# Reshaping an antibody Fv against a glutaredoxin family protein

The surface this antibody Fv covers centres on a loop bearing a tryptophan and a cysteine, flanked by helices and a strand rich in acidic side chains. It belongs to a glutaredoxin family protein from Burkholderiaceae. All structures and binding effects described here are computed, and none has been measured.

Target sequence: MKRASGAPFVLYGRAWCHLCEDMRAELEPIAARHGLGVEWIDIDEDPLLEARYNERVPVLMLDGVELCQYRLDVRAVNAALDAREPRGR

Starting Fv: VH: QVQLVQSGAEVKKPGASVKVSCKASGYNFLRYFTHWVRQAPGQRPEWMGWIYPFDGKAKYSQKFQDRVNLTRDTSASTVFMELINLRFEDTAIYYCIRAGAKLPWGQGTLVTVSS VL: EIVLTQSPLSLPVTLGQPASISCRSSQDLVDSQGNTYLNWFQQRPGQSPRRLIYKVSKRDSGVPDRFSGSGSGTDFTLRISRVEAEDIGVYYCMQSLKYPYTFGQGTRLEIK

Structure prediction before any mutation:
Amino acid sequence: MKRASGAPFVLYGRAWCHLCEDMRAELEPIAARHGLGVEWIDIDEDPLLEARYNERVPVLMLDGVELCQYRLDVRAVNAALDAREPRGR
Amino acid sequence: QVQLVQSGAEVKKPGASVKVSCKASGYNFLRYFTHWVRQAPGQRPEWMGWIYPFDGKAKYSQKFQDRVNLTRDTSASTVFMELINLRFEDTAIYYCIRAGAKLPWGQGTLVTVSS
Amino acid sequence: EIVLTQSPLSLPVTLGQPASISCRSSQDLVDSQGNTYLNWFQQRPGQSPRRLIYKVSKRDSGVPDRFSGSGSGTDFTLRISRVEAEDIGVYYCMQSLKYPYTFGQGTRLEIK
């Protein structure tokens, strides 16, 4: 069940990381408005995730695609959300 | 190997200031938050704040906000903690801590405030 | 700020016997995803603190399995199943949910 969830957004972070907390706080209301969940993953709990992401946290994924790192890119998030929905919405 | 090496012990008079250094090695210094915690003799540790070395942004505990300043020298991979208007109750061991796996701590710097 | 209260403050134990340390928080330590940010630190004589347990019950790498954490809500416990001589020191609970991060008063573990 590690990292497996119904949440389309996955946010990779680490302990005592304020950038990670900031990105999460900015993302959660956006995700909520679109009815989407956010899964927070501490990369230091898994040696493979630590090796993959290392210092590159926070990293935001939507449906397995990396959208941004370090700071929330609201334009990238909105574009990805638009692409999830049928055209003309 | 991750290391945080702090400057040596200091003795100060009340009203003076102190600047403690914390030199990082073995990791990407810019991309990990560095936290500061102090521990007075026989007392619990107290969180003082953090700095993000990439941009130098810092956050402080309200208790220390008017007296502490965190800075860094990116070319030396070093964080500095300056505490001004020292009081007797500021006598403590001051630690730097890197965020993330295992939360590595520096060895500590004893600051003694005495007249 | 979140207050953490430990008991006992001094804990004499016999080698090979279990030890148990309690920590109570002034408010729950739970984030929006249900994670609880209660940590346990060990400080051996003359050393920097070292984290043993995070998220209530997860051991850091290299921490012996005789250390375990439990609890929920505002009440938490650190257990040592069989105390060894190297376990002497002061143990702190600590919360990392909200700034300022805060520590309990500490529990001094001593061999009687």

Numbering runs sequentially along each chain and follows no antibody scheme. Antibody residues carry VH or VL, and residues without a chain label belong to the target. Each mutant is compared with the parent, the best design up to that point.

At the start, both chains surround target W16. VH also covers H18, L19 and E55, while VL reaches E21, R24, E28 and E45.

## VH L103I

VH L103, in CDR-H3, packs against target W16. Swapping it for isoleucine is predicted to be helpful, and this mutant becomes the parent.

VH I103 still touches W16, and framework residue VL F41 now joins it. Isoleucine keeps the hydrophobic bulk but branches closer to the backbone, which may let the pocket fit the indole ring more closely.

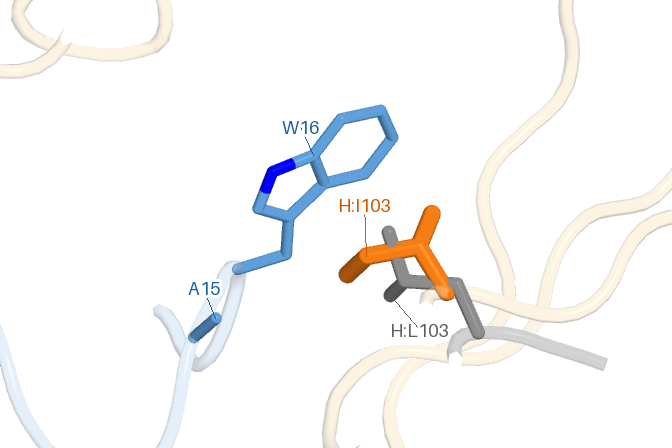
VH L103I beside target A15 and W16, with the old side chain in gray, the new one in orange and target residues in blue. These views use one predicted model apiece and draw its polar contacts as dashes; a bond that most other predictions lack is treated as absent in the text.

## VH A99N

VH A99, also in CDR-H3, rests its methyl group on W16. With asparagine here, predicted binding is improved, and the swap is carried forward.

VH N99 keeps the W16 contact and adds a hydrogen bond to the backbone of A15. A small, neutral amide probably suits this spot because it can pair with the target's main chain without introducing a charge.

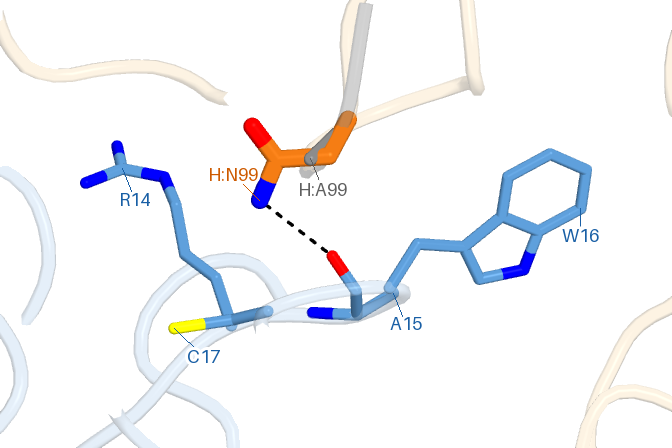
VH A99N with target R14, A15, W16 and C17.

## VL Y99E

In this parent, VL Y99 of CDR-L3 only grazes H18. The swap to glutamate is predicted to be harmless, but it offers no gain and is not kept.

VL E99 lies near the like-charged E21. The absence of a clear penalty suggests that the position is exposed enough for water to screen the repulsion.

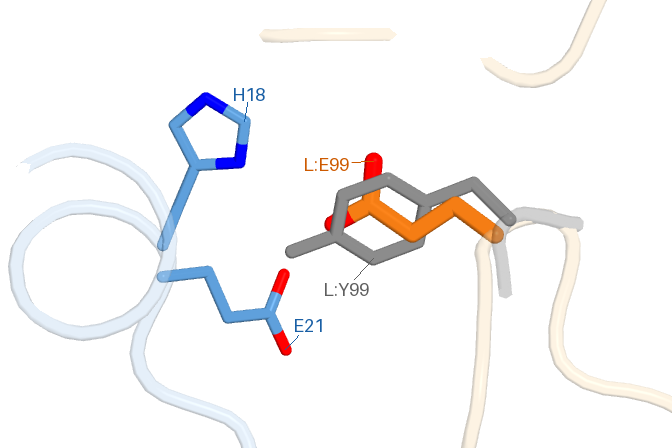
VL Y99E near target H18 and E21.

## VL S96R

VL S96 is a small CDR-L3 residue lying against W16. When arginine replaces it, computed binding goes down sharply, so the parent stays.

VL R96 contacts both A15 and W16, while VL F41 loses its contact with W16. The long, charged side chain probably crowds the pocket and disturbs the seating of the tryptophan. Touching more of the target need not mean fitting it better.

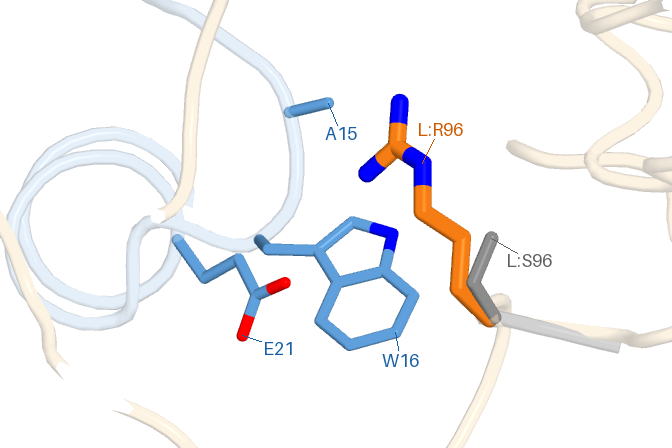
VL S96R with target A15, W16 and E21.

## VH F33D + VH A101K

VH F33, in CDR-H1, lies across C17, H18 and L19. VH A101, in CDR-H3, touches D44 and hydrogen-bonds to it through its own backbone. The double mutant is expected to be a stronger binder and becomes the parent, retaining VH L103I and VH A99N.

VH D33 hydrogen-bonds to both the side chain and the backbone of H18, and VH Y52 now packs there too. VH K101 keeps the D44 contacts and reaches E50 to form a salt bridge. Both swaps appear to give polar target groups a complementary partner, but neither is tested alone, so the credit belongs to the pair.

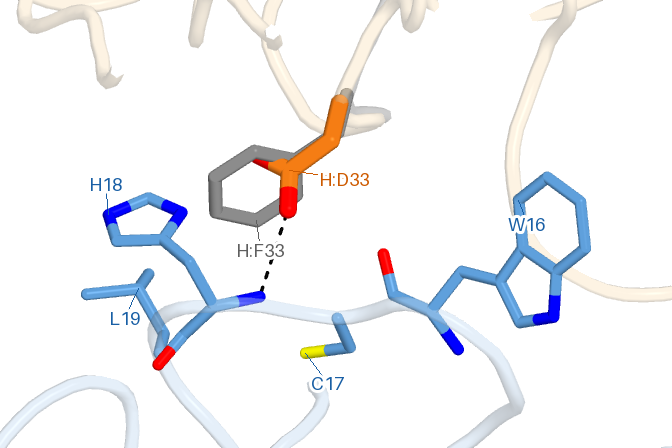
VH F33D with target W16, C17, H18 and L19.

## VH Y32F

VH Y32, in CDR-H1, sits against R14 and E55. Phenylalanine removes its hydroxyl group, and predicted binding is unchanged. The parent keeps its tyrosine.

VH F32 touches the same residues, so the hydroxyl appears to contribute little.

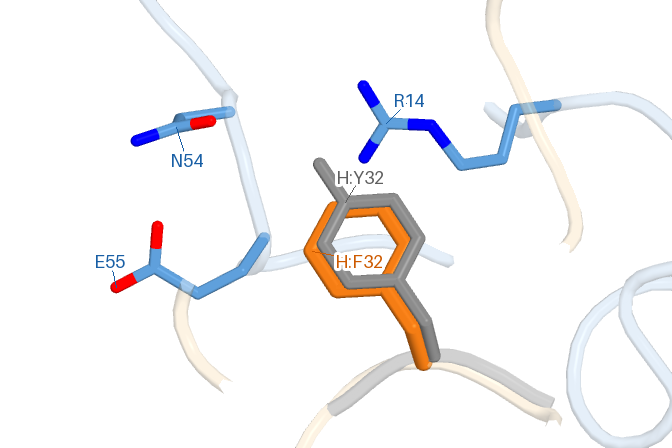
VH Y32F beside target R14, N54 and E55.

## VH Y32E + VH N99D

These swaps put acids in place of VH Y32, which contacts R14 and E55, and VH N99, which bonds to the A15 backbone and touches W16. Predicted binding is greatly reduced, and both are discarded.

VH E32 gains a salt bridge with R14, but VH D99 loses the A15 bond and hardly reaches W16. The backbone hydrogen bonds from VH G100 to A15 and from VH K101 to D44 also disappear. Aspartate lacks asparagine's side-chain hydrogen-bond donor, which could loosen CDR-H3, although the two swaps cannot be judged separately.

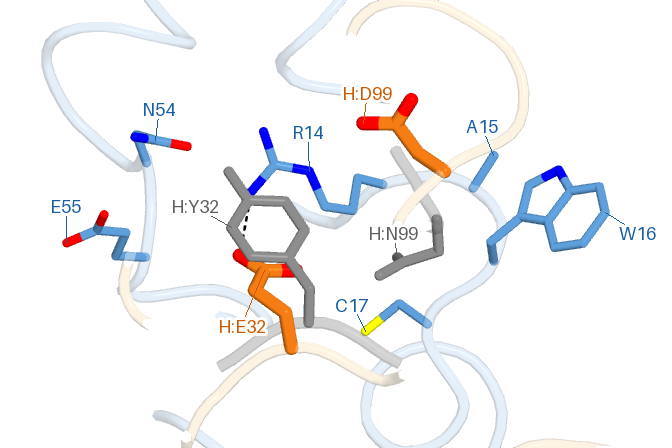
VH Y32E and VH N99D with target R14, A15, W16, C17, N54 and E55.

## VH N28S + VL Y101R

VH N28, in CDR-H1, touches E55. VL Y101, in CDR-L3, packs against W16 and hydrogen-bonds to E21. Together the swaps are predicted to be harmless, and the parent remains as it is.

VH S28 still touches E55. VL R101 forms a salt bridge with E21 but leaves W16, as does VH I97. The new charge pair may simply offset the lost packing.

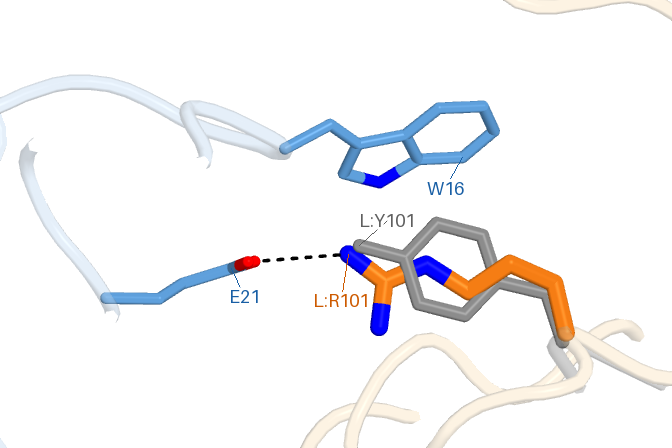
VL Y101R with target W16 and E21.

## VL Y54K

Framework residue VL Y54 lies against E45. With lysine in its place, computed binding holds steady, and the swap is not adopted.

VL K54 forms salt bridges with D42 and E45. Since VL K55 and VL K58 already pair with E45, another positive charge may add little, especially where water competes for the same groups.

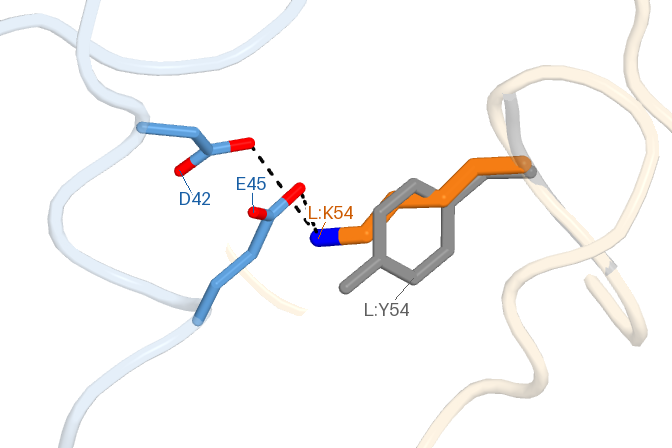
VL Y54K beside target D42 and E45.

## VL M94F

VL M94, in CDR-L3, lines the pocket around W16. Phenylalanine leaves predicted binding unchanged, so methionine stays.

VL F94 also packs against W16. This part of the pocket seems to accept either a flexible or an aromatic hydrophobic group.

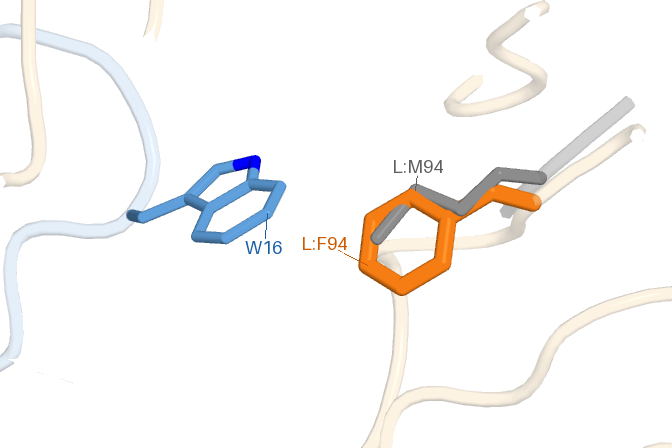
VL M94F against target W16.

## VL S32D + VL Q33W

In CDR-L1, VL S32 hydrogen-bonds to R24 and E28, while VL Q33 touches E39 and W40 and bonds to the W40 backbone. The mutant is expected to bind about as well as the parent and is set aside.

VL D32 loses serine's hydrogen bonds and sits near the like-charged E28. VL W33 spreads over L11, R24, L27, E28 and V38. Its broader packing may compensate for the poorer polar contacts, or this edge may matter little.

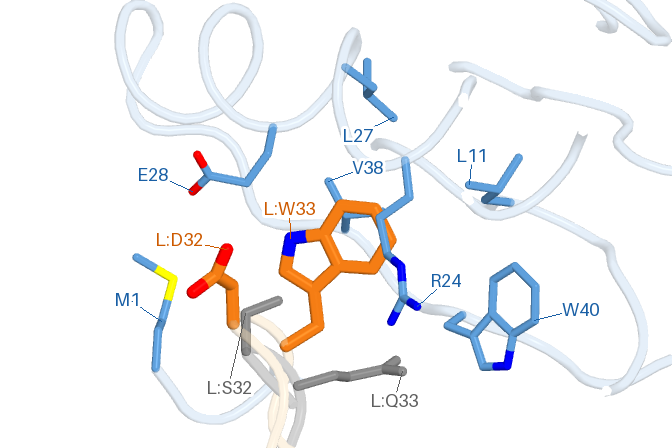
VL S32D and VL Q33W with target M1, L11, R24, L27, E28, V38 and W40.

## VL Y99K

In the current parent, VL Y99 hydrogen-bonds to E21. Lysine here is predicted to be harmless, with no advantage that would displace the parent.

VL K99 makes a salt bridge with E21. Glutamate was also tolerated in an earlier parent, so charge at this position appears to have little influence.

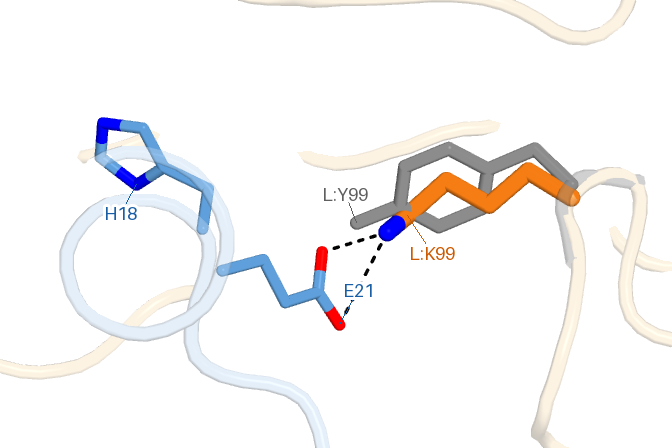
VL Y99K near target H18 and E21.

## VH Y32A

Alanine removes the whole ring with which VH Y32 contacts R14 and E55. Computed binding stays level, and the parent is retained.

VH A32 loses R14 and only brushes E55, while the backbone of VH N28 gains a hydrogen bond to E55. The ring therefore seems dispensable. This points toward VH N99D in the earlier acidic pair, though a harmful charge at VH position 32 remains possible.

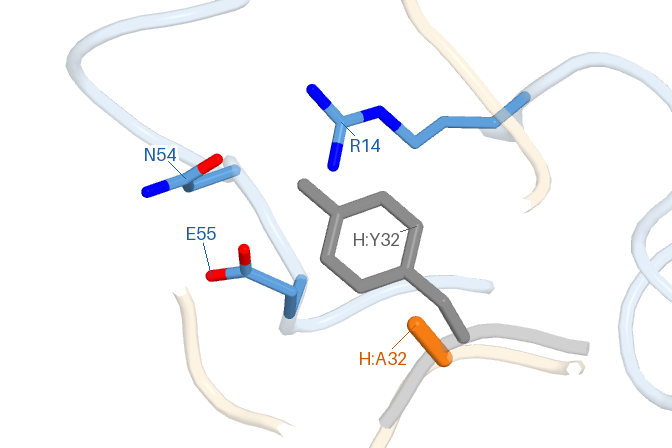
VH Y32A with target R14, N54 and E55.

## VH K57R + VL S32A

VH K57, in CDR-H2, sits near the like-charged R71, and VL S32 bonds to R24 and E28. Predicted binding is unchanged by these swaps, and neither is carried forward.

VH R57 gains a salt bridge with D22 but remains close to R71. VL A32 loses its hydrogen bonds, while VL Q33 picks up E28 and VL Y37 picks up R24. Neighbouring residues seem able to stand in for the serine.

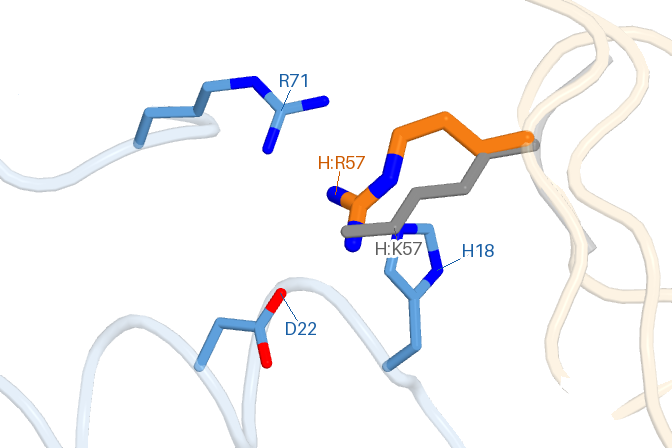
VH K57R with target H18, D22 and R71.

## VH H35L + VH K57N

VH H35, in CDR-H1, packs against W16 and hydrogen-bonds to its backbone, while VH K57 lies near R71. This mutant is expected to be a weaker binder, so the parent stands.

VH L35 still touches W16 but cannot make the hydrogen bond, and VH I97 loses its W16 contact. VH N57 removes the like-charge pairing and makes only slight contact with H18. Losing the histidine's bond is a plausible cause, even though VH N99 now bonds to the W16 backbone, but neither swap is tested alone.

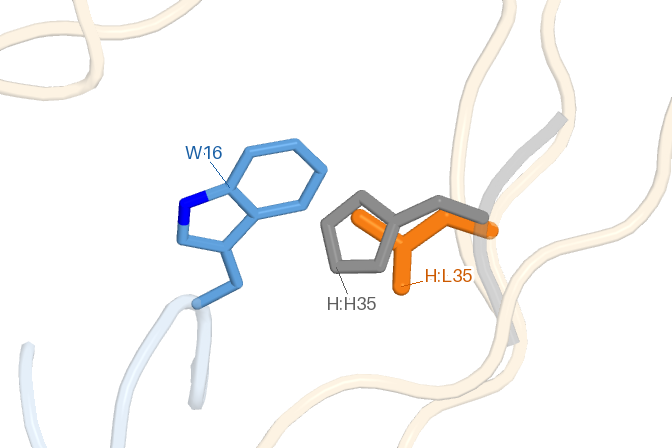
VH H35L against target W16.

## VL Q33Y

VL Q33 contacts E39 and W40, including a hydrogen bond to the W40 backbone. The swap to tyrosine is predicted to be harmless and is not kept.

VL Y33 gives up that bond and packs against R24, V38 and W40. As in the tryptophan-containing mutant, aromatic packing seems to serve about as well as glutamine's contacts.

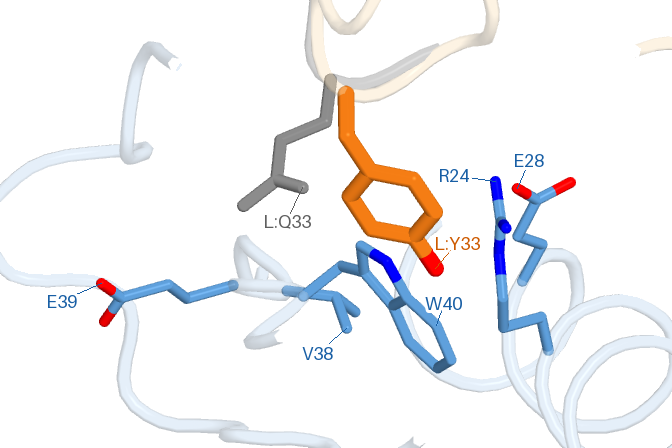
VL Q33Y with target R24, E28, V38, E39 and W40.

## The resulting design

The best design carries VH F33D + VH A99N + VH A101K + VH L103I, with VL unaltered. Its predicted binding is much improved over the start, and its interface is modelled with confidence.

Final Fv: VH: QVQLVQSGAEVKKPGASVKVSCKASGYNFLRYDTHWVRQAPGQRPEWMGWIYPFDGKAKYSQKFQDRVNLTRDTSASTVFMELINLRFEDTAIYYCIRNGKKIPWGQGTLVTVSS VL: EIVLTQSPLSLPVTLGQPASISCRSSQDLVDSQGNTYLNWFQQRPGQSPRRLIYKVSKRDSGVPDRFSGSGSGTDFTLRISRVEAEDIGVYYCMQSLKYPYTFGQGTRLEIK

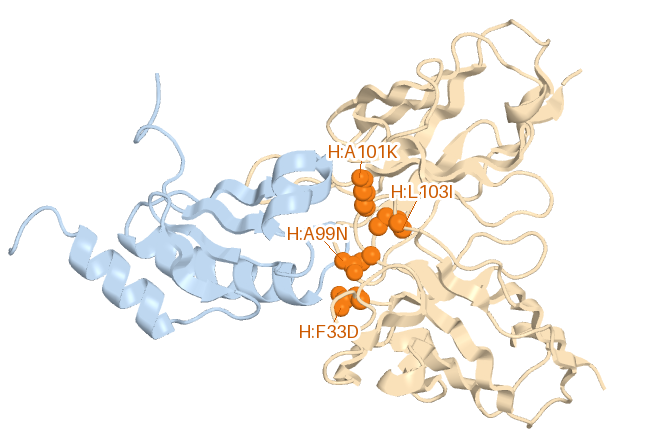
The whole final complex, with the target in pale blue, the Fv in pale orange and side chains that differ from the start as orange spheres.

## What this target wants from a binder

The predictions favor a close-fitting pocket for target W16, with hydrophobic side chains at VH I97, VH I103, VL F41 and VL M94, and a small one at VL S96. They also favor partners for the backbone of the target's central loop: a neutral amide at VH N99 and the main chain of VH G100 for A15, and probably histidine at VH H35 for W16. Beside the pocket, they favor the combination of an acid at VH D33 facing H18 and a base at VH K101 reaching E50.

The changes to avoid are a bulky, charged residue at VL position 96, paired acids at VH positions 32 and 99, and VH H35L combined with VH K57N. VH position 32 accepts large or small neutral residues, and VL positions 32, 33, 54 and 99 tolerate the swaps tried. Extra salt bridges to D22, E21, D42 or E45 bring no predicted gain in these mutants, so the fit around W16 and its neighbours deserves attention first.